The target was a bacterial HTH araC/xylS-type domain-containing protein.

Target sequence: MKPQIICPDTSIALFVKAILVFESQTNDCVNLPFYADGYPGLLFQRCYGDFTIKPHDKKMSKIFLYGQTIKPISIDVKGPFQIIVFQFYPFVLRTFWGISPESINDDCYDLNTPSNTTFHQLTGTLSSFSTTENSIQLLTQSLLSFFDSKKNKLDFSIQRAILEIIESQGQIIIKEIAKREALNIRTFERRFLKETGISAKQFAKMVQFQAAFKQLNSKDFRKITEIVYENGFADQSHFIRVFKTFTGTTPASFNKK

Starting minibinder sequence: MQYYLLLRVYKQQLKEFPSDELENRIYKNFSKYIRENYESEDLEEVIEEAREFLEYAQRKRRQ

Here is the predicted structure of the unmutated complex.
């Protein structure tokens, strides 16, 4: 199942890269794969049964934060269901929740608790009768209010670096970014890791992989070698290793589907 | 917060979600953002620069 990808409201666009919606009106059981993408996020779910994250079979609440996925995970869900994901830029969890990014990689933080009053109360307002559009509007309004209260903690050098890596599709030399920010490479990598929980080099690889994955998934190629060289991989062996790291399978096996 | 970062993010959004409707929403919301977060006599110049930036990005995405 492919998500519907929705452009986030411009009021939160500095912090939210995209909104993903997974919906089913049938009673079927579905496994939703989430490949490593380098972006943390907020997930709201409304489903009939349990919402379980694999491989660890962790049962999740209606609204939670998740850290950057560096290994493939999946979600088992039985329809009917609605899942709305606000995909964040990598600096957002530390900046706005004070969460150490390393402490939440491949893990989750429950927002449906009394100590998170805004988001806890939001689950009551997001009844099963709300449309997807209304749910996105309410979540957007809550996020905007929360972000506005904490904006002064931003590290603009790291924000610029993240955007530059994305703009280049991961095909950029990290040392050159540090130089443009007037930082030596050691200081730059330390600050990047502190703010995002992953190294700039690893983030660039994730961005590069995502560009290649999108091309493979849209079938915008004639041969795999086109994907390899158009997306800046050194050779086909390098591409296959990176692809296996992020998907758990080969490009050939994935493309058979 | 630097508004130029916001414009670069908007350029990426238009690249991913190309539409005249999105471009108009971006311009409207950017104008609101600038007026709400800055108190300067050069607001209209900033807003006009944003329009030119977004129109240029729209033309490139059609290539």
């Amino acid at each position: 199942m492919k998500p519907q990808i929705i452009c986030p409201d411009t009021s939160i666009a500095l912090f939210v890269k995209a909104i993903l919606v997974f919906e089913s009106q049938t009673n079927d059981c579905v496994n939703l794969p989430f490949y490593a993408d380098g972006y943390p996020g907020l997930l709201f779910q409304r489903c009939y049964g349990d919402f379980t994250i694999k491989p660890h079979d962790k049962k999740m609440s209606k609204i939670f934060l998740y850290g950057q996925t560096i290994k493939p995970i999946s979600i088992d869900v039985k329809g009917p269901f609605q899942i709305i994901v606000f995909q964040f830029y990598p600096f957002v969890l530390r900046t706005f929740w004070g969460i150490s990014p390393e402490s939440i990689n491949d893990d989750c933080y429950d927002l449906n608790t009394p100590s998170n009053t805004t988001f806890h109360q939001l689950t009551g307002t997001l009844s099963s009768f709300s449309t997807t559009e209304n749910s996105i509007q309410l979540l957007t309004q809550s996020l905007l209010s929360f972000f506005d209260s904490k904006k002064n903690k931003l590290d603009f050098s790291i924000q610029r670096a993240i955007l530059e890596i994305i703009e280049s599709q991961g095909q950029i030399i990290i040392k050159e970014i540090a130089k443009r920010e007037a930082l030596n490479i050691r200081t730059f990598e330390r600050r990047f890791l502190k703010e995002t929980g992953i190294s700039a080099k690893q983030f660039a690889k994730m961005v590069q992989f995502q560009a290649a994955f999108k091309q493979l998934n849209s079938k915008d190629f004639r041969k795999i070698t086109e994907i390899v060289y158009e997306n800046g991989f050194a050779d086909q062996s390098h591409f296959i290793r990176v692809f296996k790291t992020f998907t758990g399978t080969t490009p050939a096996s994935f493309n058979k589907k | 917060m630097q508004y130029y970062l916001l414009l670069r993010v908007y350029k990426q959004q238009l690249k991913e979600f190309p539409s005249d409707e999105l471009e108009n929403r971006i311009y409207k919301n950017f104008s609101k953002y600038i007026r709400e977060n800055y108190e300067s006599e050069d607001l209209e110049e900033v807003i006009e620069e944003a329009r030119e930036f977004l129109e240029y990005a729209q033309r490139k995405r059609r290539q």

Every structure and every effect on binding described here came from computation, not from an experiment.

The first step paired F17→M with N29→R. In the starting binder, which served as the reference, F17 sat in a loop against the target's I5, I6 and C7, while N29 on helix 2 hydrogen-bonded to target T10. The prediction for the pair, in short, was a setback. The variant could not be placed reliably on the target, and either the lost aromatic ring or the longer, charged residue at 29 could have been responsible.

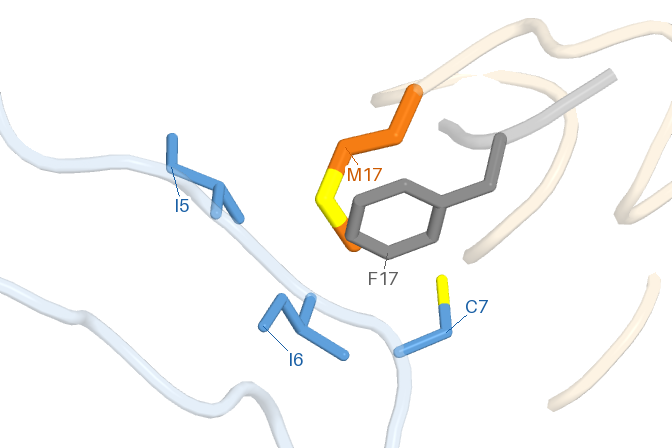
F17→M beside target I5, I6 and C7, with the old side chain in gray, the new one in orange and target residues in blue. Here and below, any dashes link polar atoms that lie close in one sampled model; the discussion ignores those that don't recur across predictions.

Next came Q13→I and Y33→D. Q13, on helix 1, touched target C7 and hydrogen-bonded to the backbone of target P8, whereas Y33 on helix 2 had no consistent partner. The thing to know about this pair is that it greatly weakened the modelled interaction. No dependable binding position emerged. Isoleucine's side chain cannot make glutamine's hydrogen bond, and aspartate tends to destabilize helices, so both were plausible culprits.

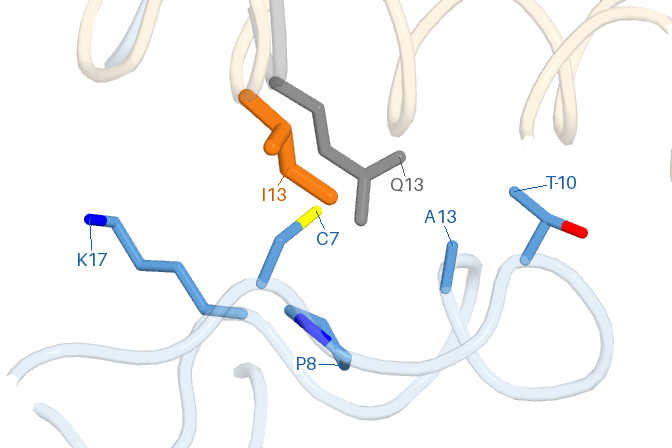
Q13→I laid onto the reference pose, near target C7, P8 and A13.

Step three combined R8→W and Q12→N on helix 1. R8 had rested on target L163 and formed a salt bridge with target E167, which Q12 also touched. Here the substitutions sharply lowered predicted binding, and the binder's placement became uncertain. A bulky ring and a shorter amide may have fitted poorly against this target helix, though their effects could not be separated.

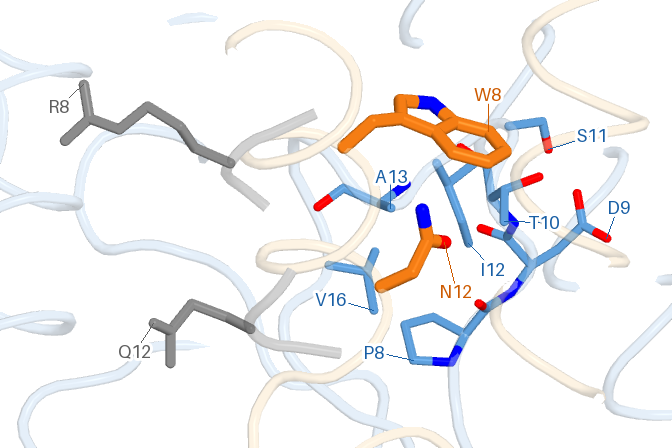
R8→W and Q12→N laid onto the reference pose, with target P8 through A13 and V16.

L5→A trimmed a helix 1 leucine that lay against target R160. According to the model, it probably impaired binding. The alanine only grazed the target's L14, Q159 and L163, while target E167 lost binder Q12 and gained a salt bridge with binder K11. A methyl group was likely too small to cover the surface that leucine had buried.

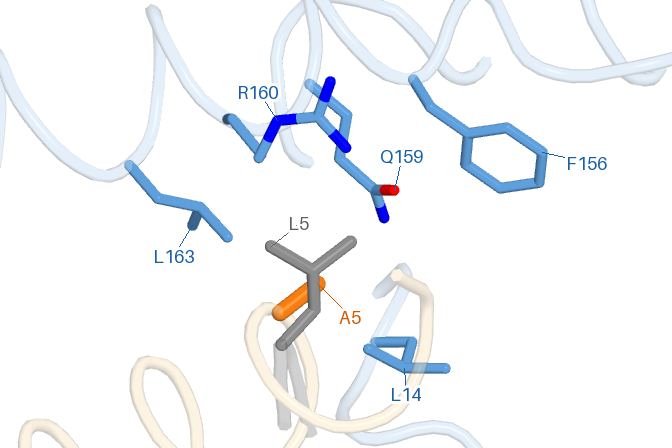
L5→A among target L14, F156, Q159, R160 and L163.

Y10→Q replaced a helix 1 tyrosine that touched target T10 and A13 and hydrogen-bonded to the T10 backbone. Introducing it left the predicted affinity about the same. Glutamine also hydrogen-bonded to target T10, but the ring's packing disappeared, as did that of binder N29 on T10. A polar link may have been enough at this position. The starting design remained the reference.

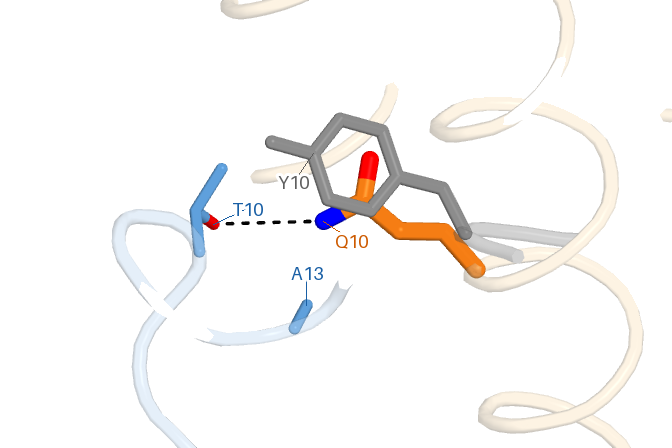
Y10→Q next to target T10 and A13.

V9→I added one carbon to a helix 1 side chain nestled against target A13 and L163. In sum, the computed change was neutral. Isoleucine kept both partners and also reached target L14 and Y89, and binder L5 picked up target F156. This hydrophobic patch apparently had room for more bulk without rewarding it, and the substitution was not kept.

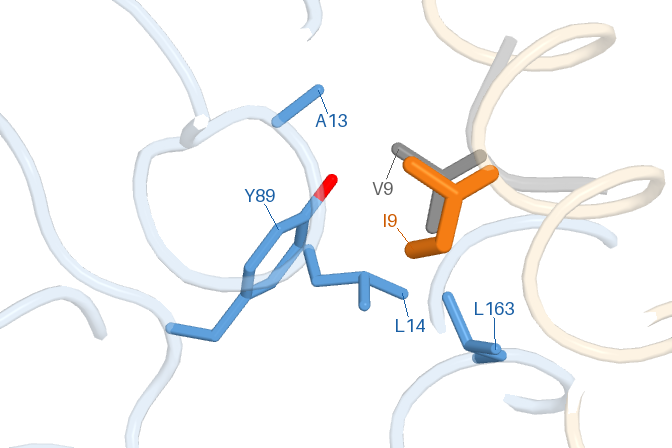
V9→I with target A13, L14, Y89 and L163.

R8→S removed the binder arginine that leaned on target L163 and paired with target E167. The point to note is that it left the modelled interaction more or less alone. Serine hardly reached L163, and both the salt bridge and binder Q12's contact with E167 went away. Exposed charge pairs often contribute little because water competes for them, which may have applied here. It also suggested that step three had suffered from something beyond the loss of arginine. The reference kept R8.

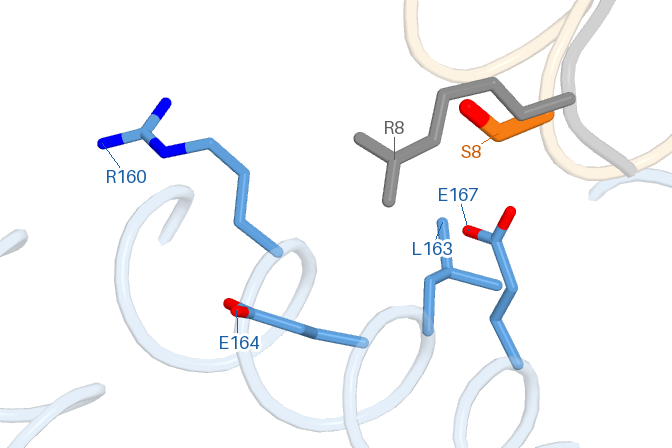
R8→S facing target R160, L163, E164 and E167.

L6→S put a small polar residue on helix 1 where leucine had met target L14. Here the substitution lowered predicted binding, and the model settled on no convincing arrangement of the complex. Two leucines can shield each other from water, a job for which serine was presumably too short and too polar.

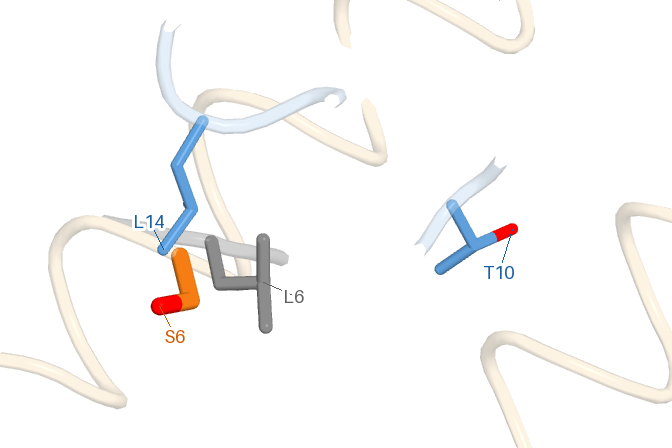
L6→S near target T10 and L14.

Y10→H returned to the binder tyrosine that lay over target T10 and A13. Judging by the computation, it probably made no real difference to binding, and it was set aside. Histidine both touched and hydrogen-bonded to target T10. Binder L6 and Y33 also reached T10 and binder E16 formed a salt bridge with target K17, while binder Q12 and N29 lost packing contacts. Like glutamine, histidine seemed to offer an adequate, largely uncharged hydrogen-bonding group.

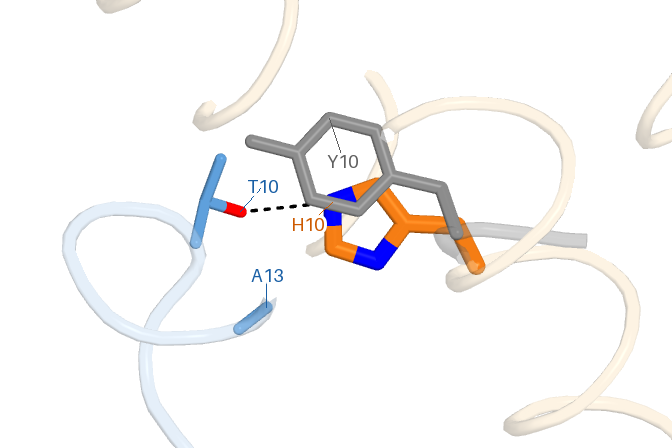
Y10→H beside target T10 and A13.

Step ten made L5→Y and R8→Y together, at binder positions that had contacted target R160 and target L163 and E167, respectively. Introducing the two tyrosines decreased the expected affinity and left no trustworthy picture of the contacts. Two large rings about one helical turn apart may have crowded the target helix, but neither was tested alone.

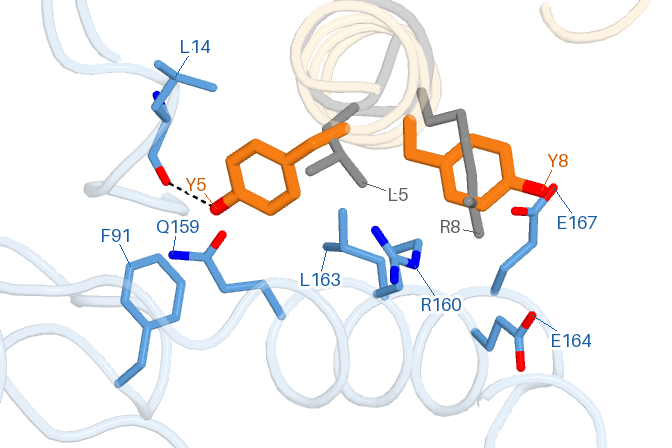
L5→Y and R8→Y with target residues including L14, R160, L163 and E167.

Q2→E placed a negative charge at the start of helix 1, where glutamine had only brushed target F156 and R160. The computed verdict was an improvement, and this variant became the reference. The glutamate made no lasting contact with the target, so the contacts did not explain the gain. Longer-range attraction to target R160 was one possibility, and glutamate's tendency to stabilize the beginning of a helix was another.

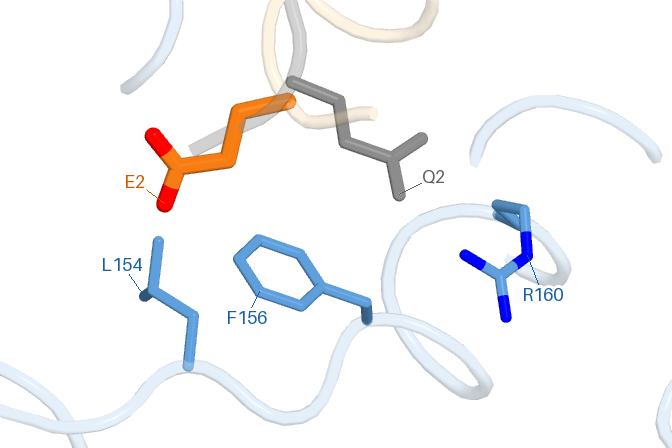
Q2→E with target L154, F156 and R160.

With E2 carried forward, Y10→K replaced the binder ring that still rested on target T10 and A13. What matters about this substitution is that it severely weakened the predicted interaction. The binder no longer had a well-defined position. Since glutamine and histidine had been tolerated in the starting design, losing the ring was an unlikely explanation by itself. The cost of partly burying lysine's positive charge seemed more likely.

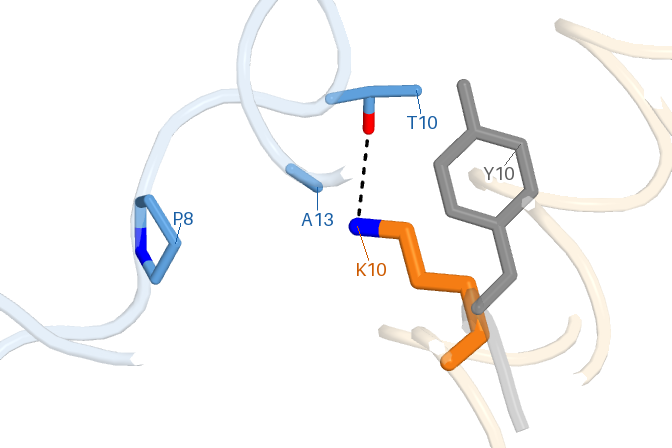
Y10→K near target P8, T10 and A13.

F17→M was then made alone, changing the binder loop residue that spanned target I5, I6 and C7. Here the substitution lowered modelled binding. Methionine held on to I5 only, and the binder shifted: its V9 left target A13 and L14, and its Q13 left target C7. New links from binder Y10 and Y33 to target T10, and from binder E16 to target K214, did not compensate. The broad, rigid ring probably anchored this end better than a flexible chain could.

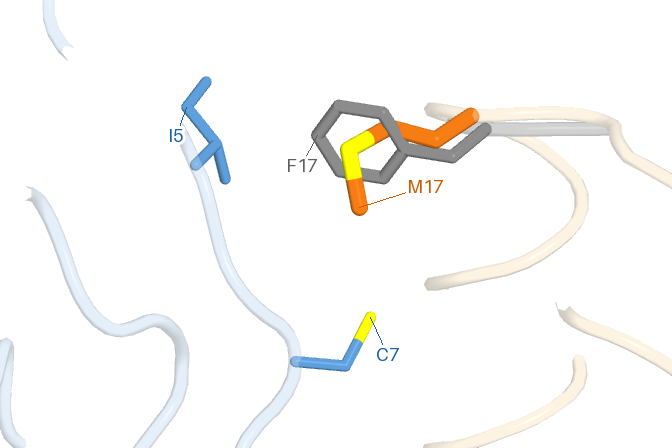
F17→M by target I5 and C7, with the reference binder laid onto the new pose.

The next step joined L6→F to R25→Q. In the reference, L6 touched target L14, and R25 on helix 2 skimmed target T10. The pair probably impaired binding, by the model's estimate. Both new residues kept those same contacts, although binder Y10 lost its packing against T10. The larger ring might have nudged helix 1, or removing a positive charge might have reduced attraction to target D9, R25's salt-bridge partner in the starting design.

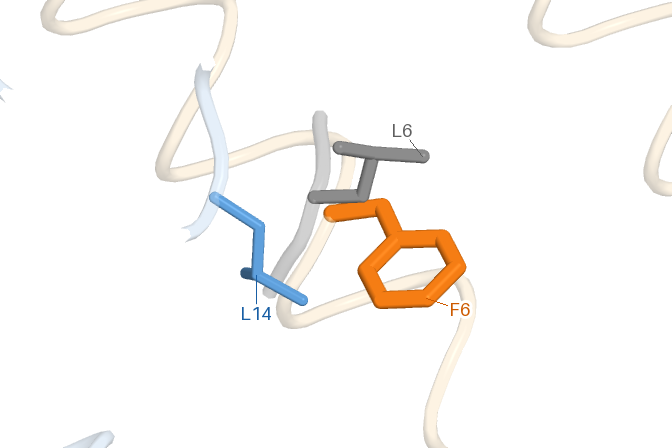
L6→F against target L14.

Y27→F on helix 2 and V46→I on helix 3 changed two residues that had no regular contact with the target. Introducing them greatly increased the predicted affinity, and both joined E2 in a new reference. Neither new side chain engaged the target, but the binder repositioned. Its E2 now met target L14, its I26 met C7 and its Y33 met T10, while its L5, V9 and Y10 gave up packing on target R160, L14 and T10, respectively. The more hydrophobic pair may have altered how the binder's helices fitted together, bringing more of helix 2 into play. Neither substitution could be credited separately.

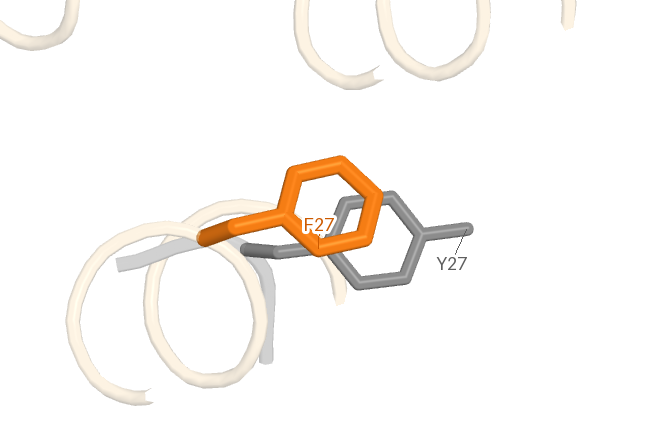
Y27→F with the previous binder laid onto the new pose and no target residue close enough to draw.

E2→D and N29→G followed. Binder E2 had been lying against target L14, and N29 was by now only lightly touching target D9 and T10. Taken together, they were a large predicted setback. Aspartate just grazed target F156, and glycine had no stable partner. The binder moved again, regaining the packing that its L5, V9 and Y10 had just given up, but losing that of its I26 on target C7 and its Y33 on target T10 and S11. Glycine may have loosened helix 2, and aspartate may have been too short to reach L14.

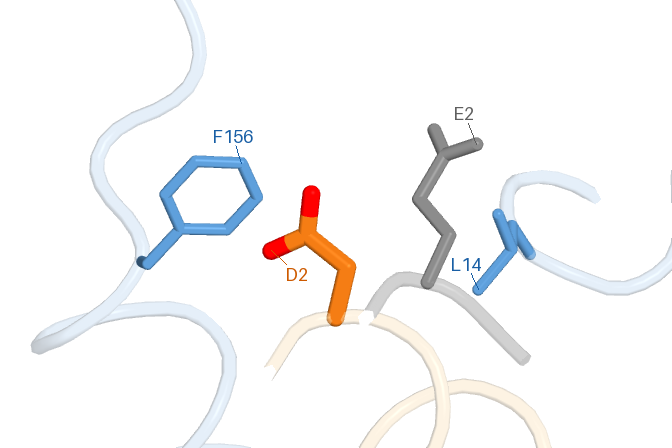
E2→D with target L14 and F156.

N29→Q lengthened the binder amide at the fringe of target D9 and T10. The thing to know is that it left the computed interaction essentially as it was, so the reference stood. Glutamine made only glancing contact with target P8, D9 and T10, suggesting that the extra reach found little to hold.

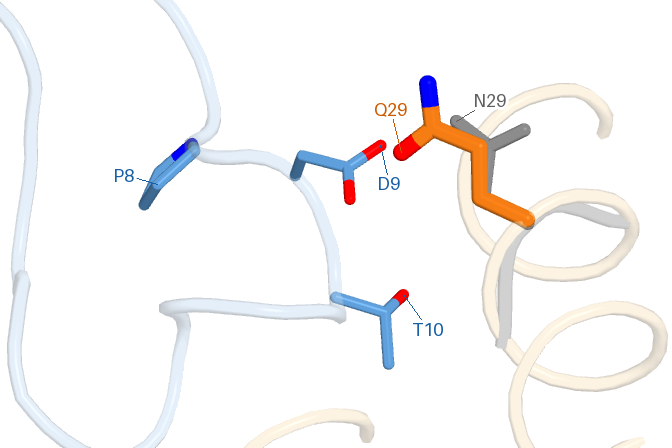
N29→Q alongside target P8, D9 and T10.

The best design overall carried Q2→E, Y27→F and V46→I. It had a confidently modelled interface and was predicted to bind far better than the starting design.

Final sequence: MEYYLLLRVYKQQLKEFPSDELENRIFKNFSKYIRENYESEDLEEIIEEAREFLEYAQRKRRQ

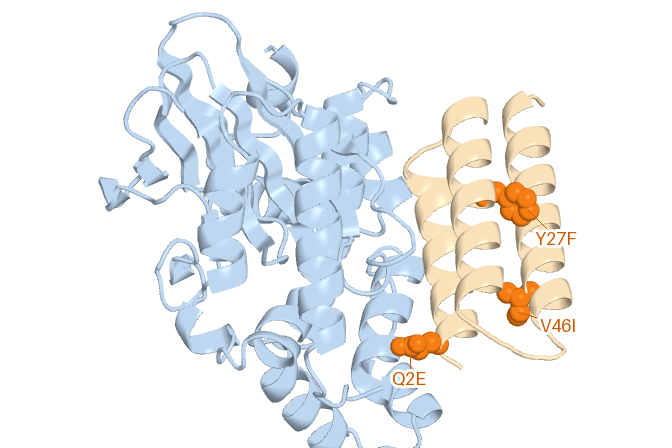
The final complex, with the target in pale blue, the binder in pale orange and the side chains changed from the start as orange spheres.

For this target, the predictions favored hydrophobic packing in two places. On helix 1, binder L5, L6 and V9 covered the patch around target A13, L14 and L163. Medium-sized aliphatic side chains suited it: isoleucine was tolerated at 9, whereas alanine at 5 or serine at 6 cost predicted affinity. At target I5, I6 and C7, the binder's aromatic F17 was preferred to methionine, with its Q13 and I26 also meeting C7. Binder F30 and Y33 completed the hold on the loop around target T10.

The predictions also favored glutamate over glutamine at binder position 2, and the F27 and I46 pair away from the interface. Position 10 accepted tyrosine, glutamine or histidine but not lysine, position 29 accepted either amide, and the salt bridge from binder R8 to target E167 appeared dispensable. Bulky aromatics at binder positions 5, 6 or 8, isoleucine at 13, and glycine or aspartate in helix 2 all appeared in disfavored designs, though always alongside a second substitution, so the case for avoiding them was less certain.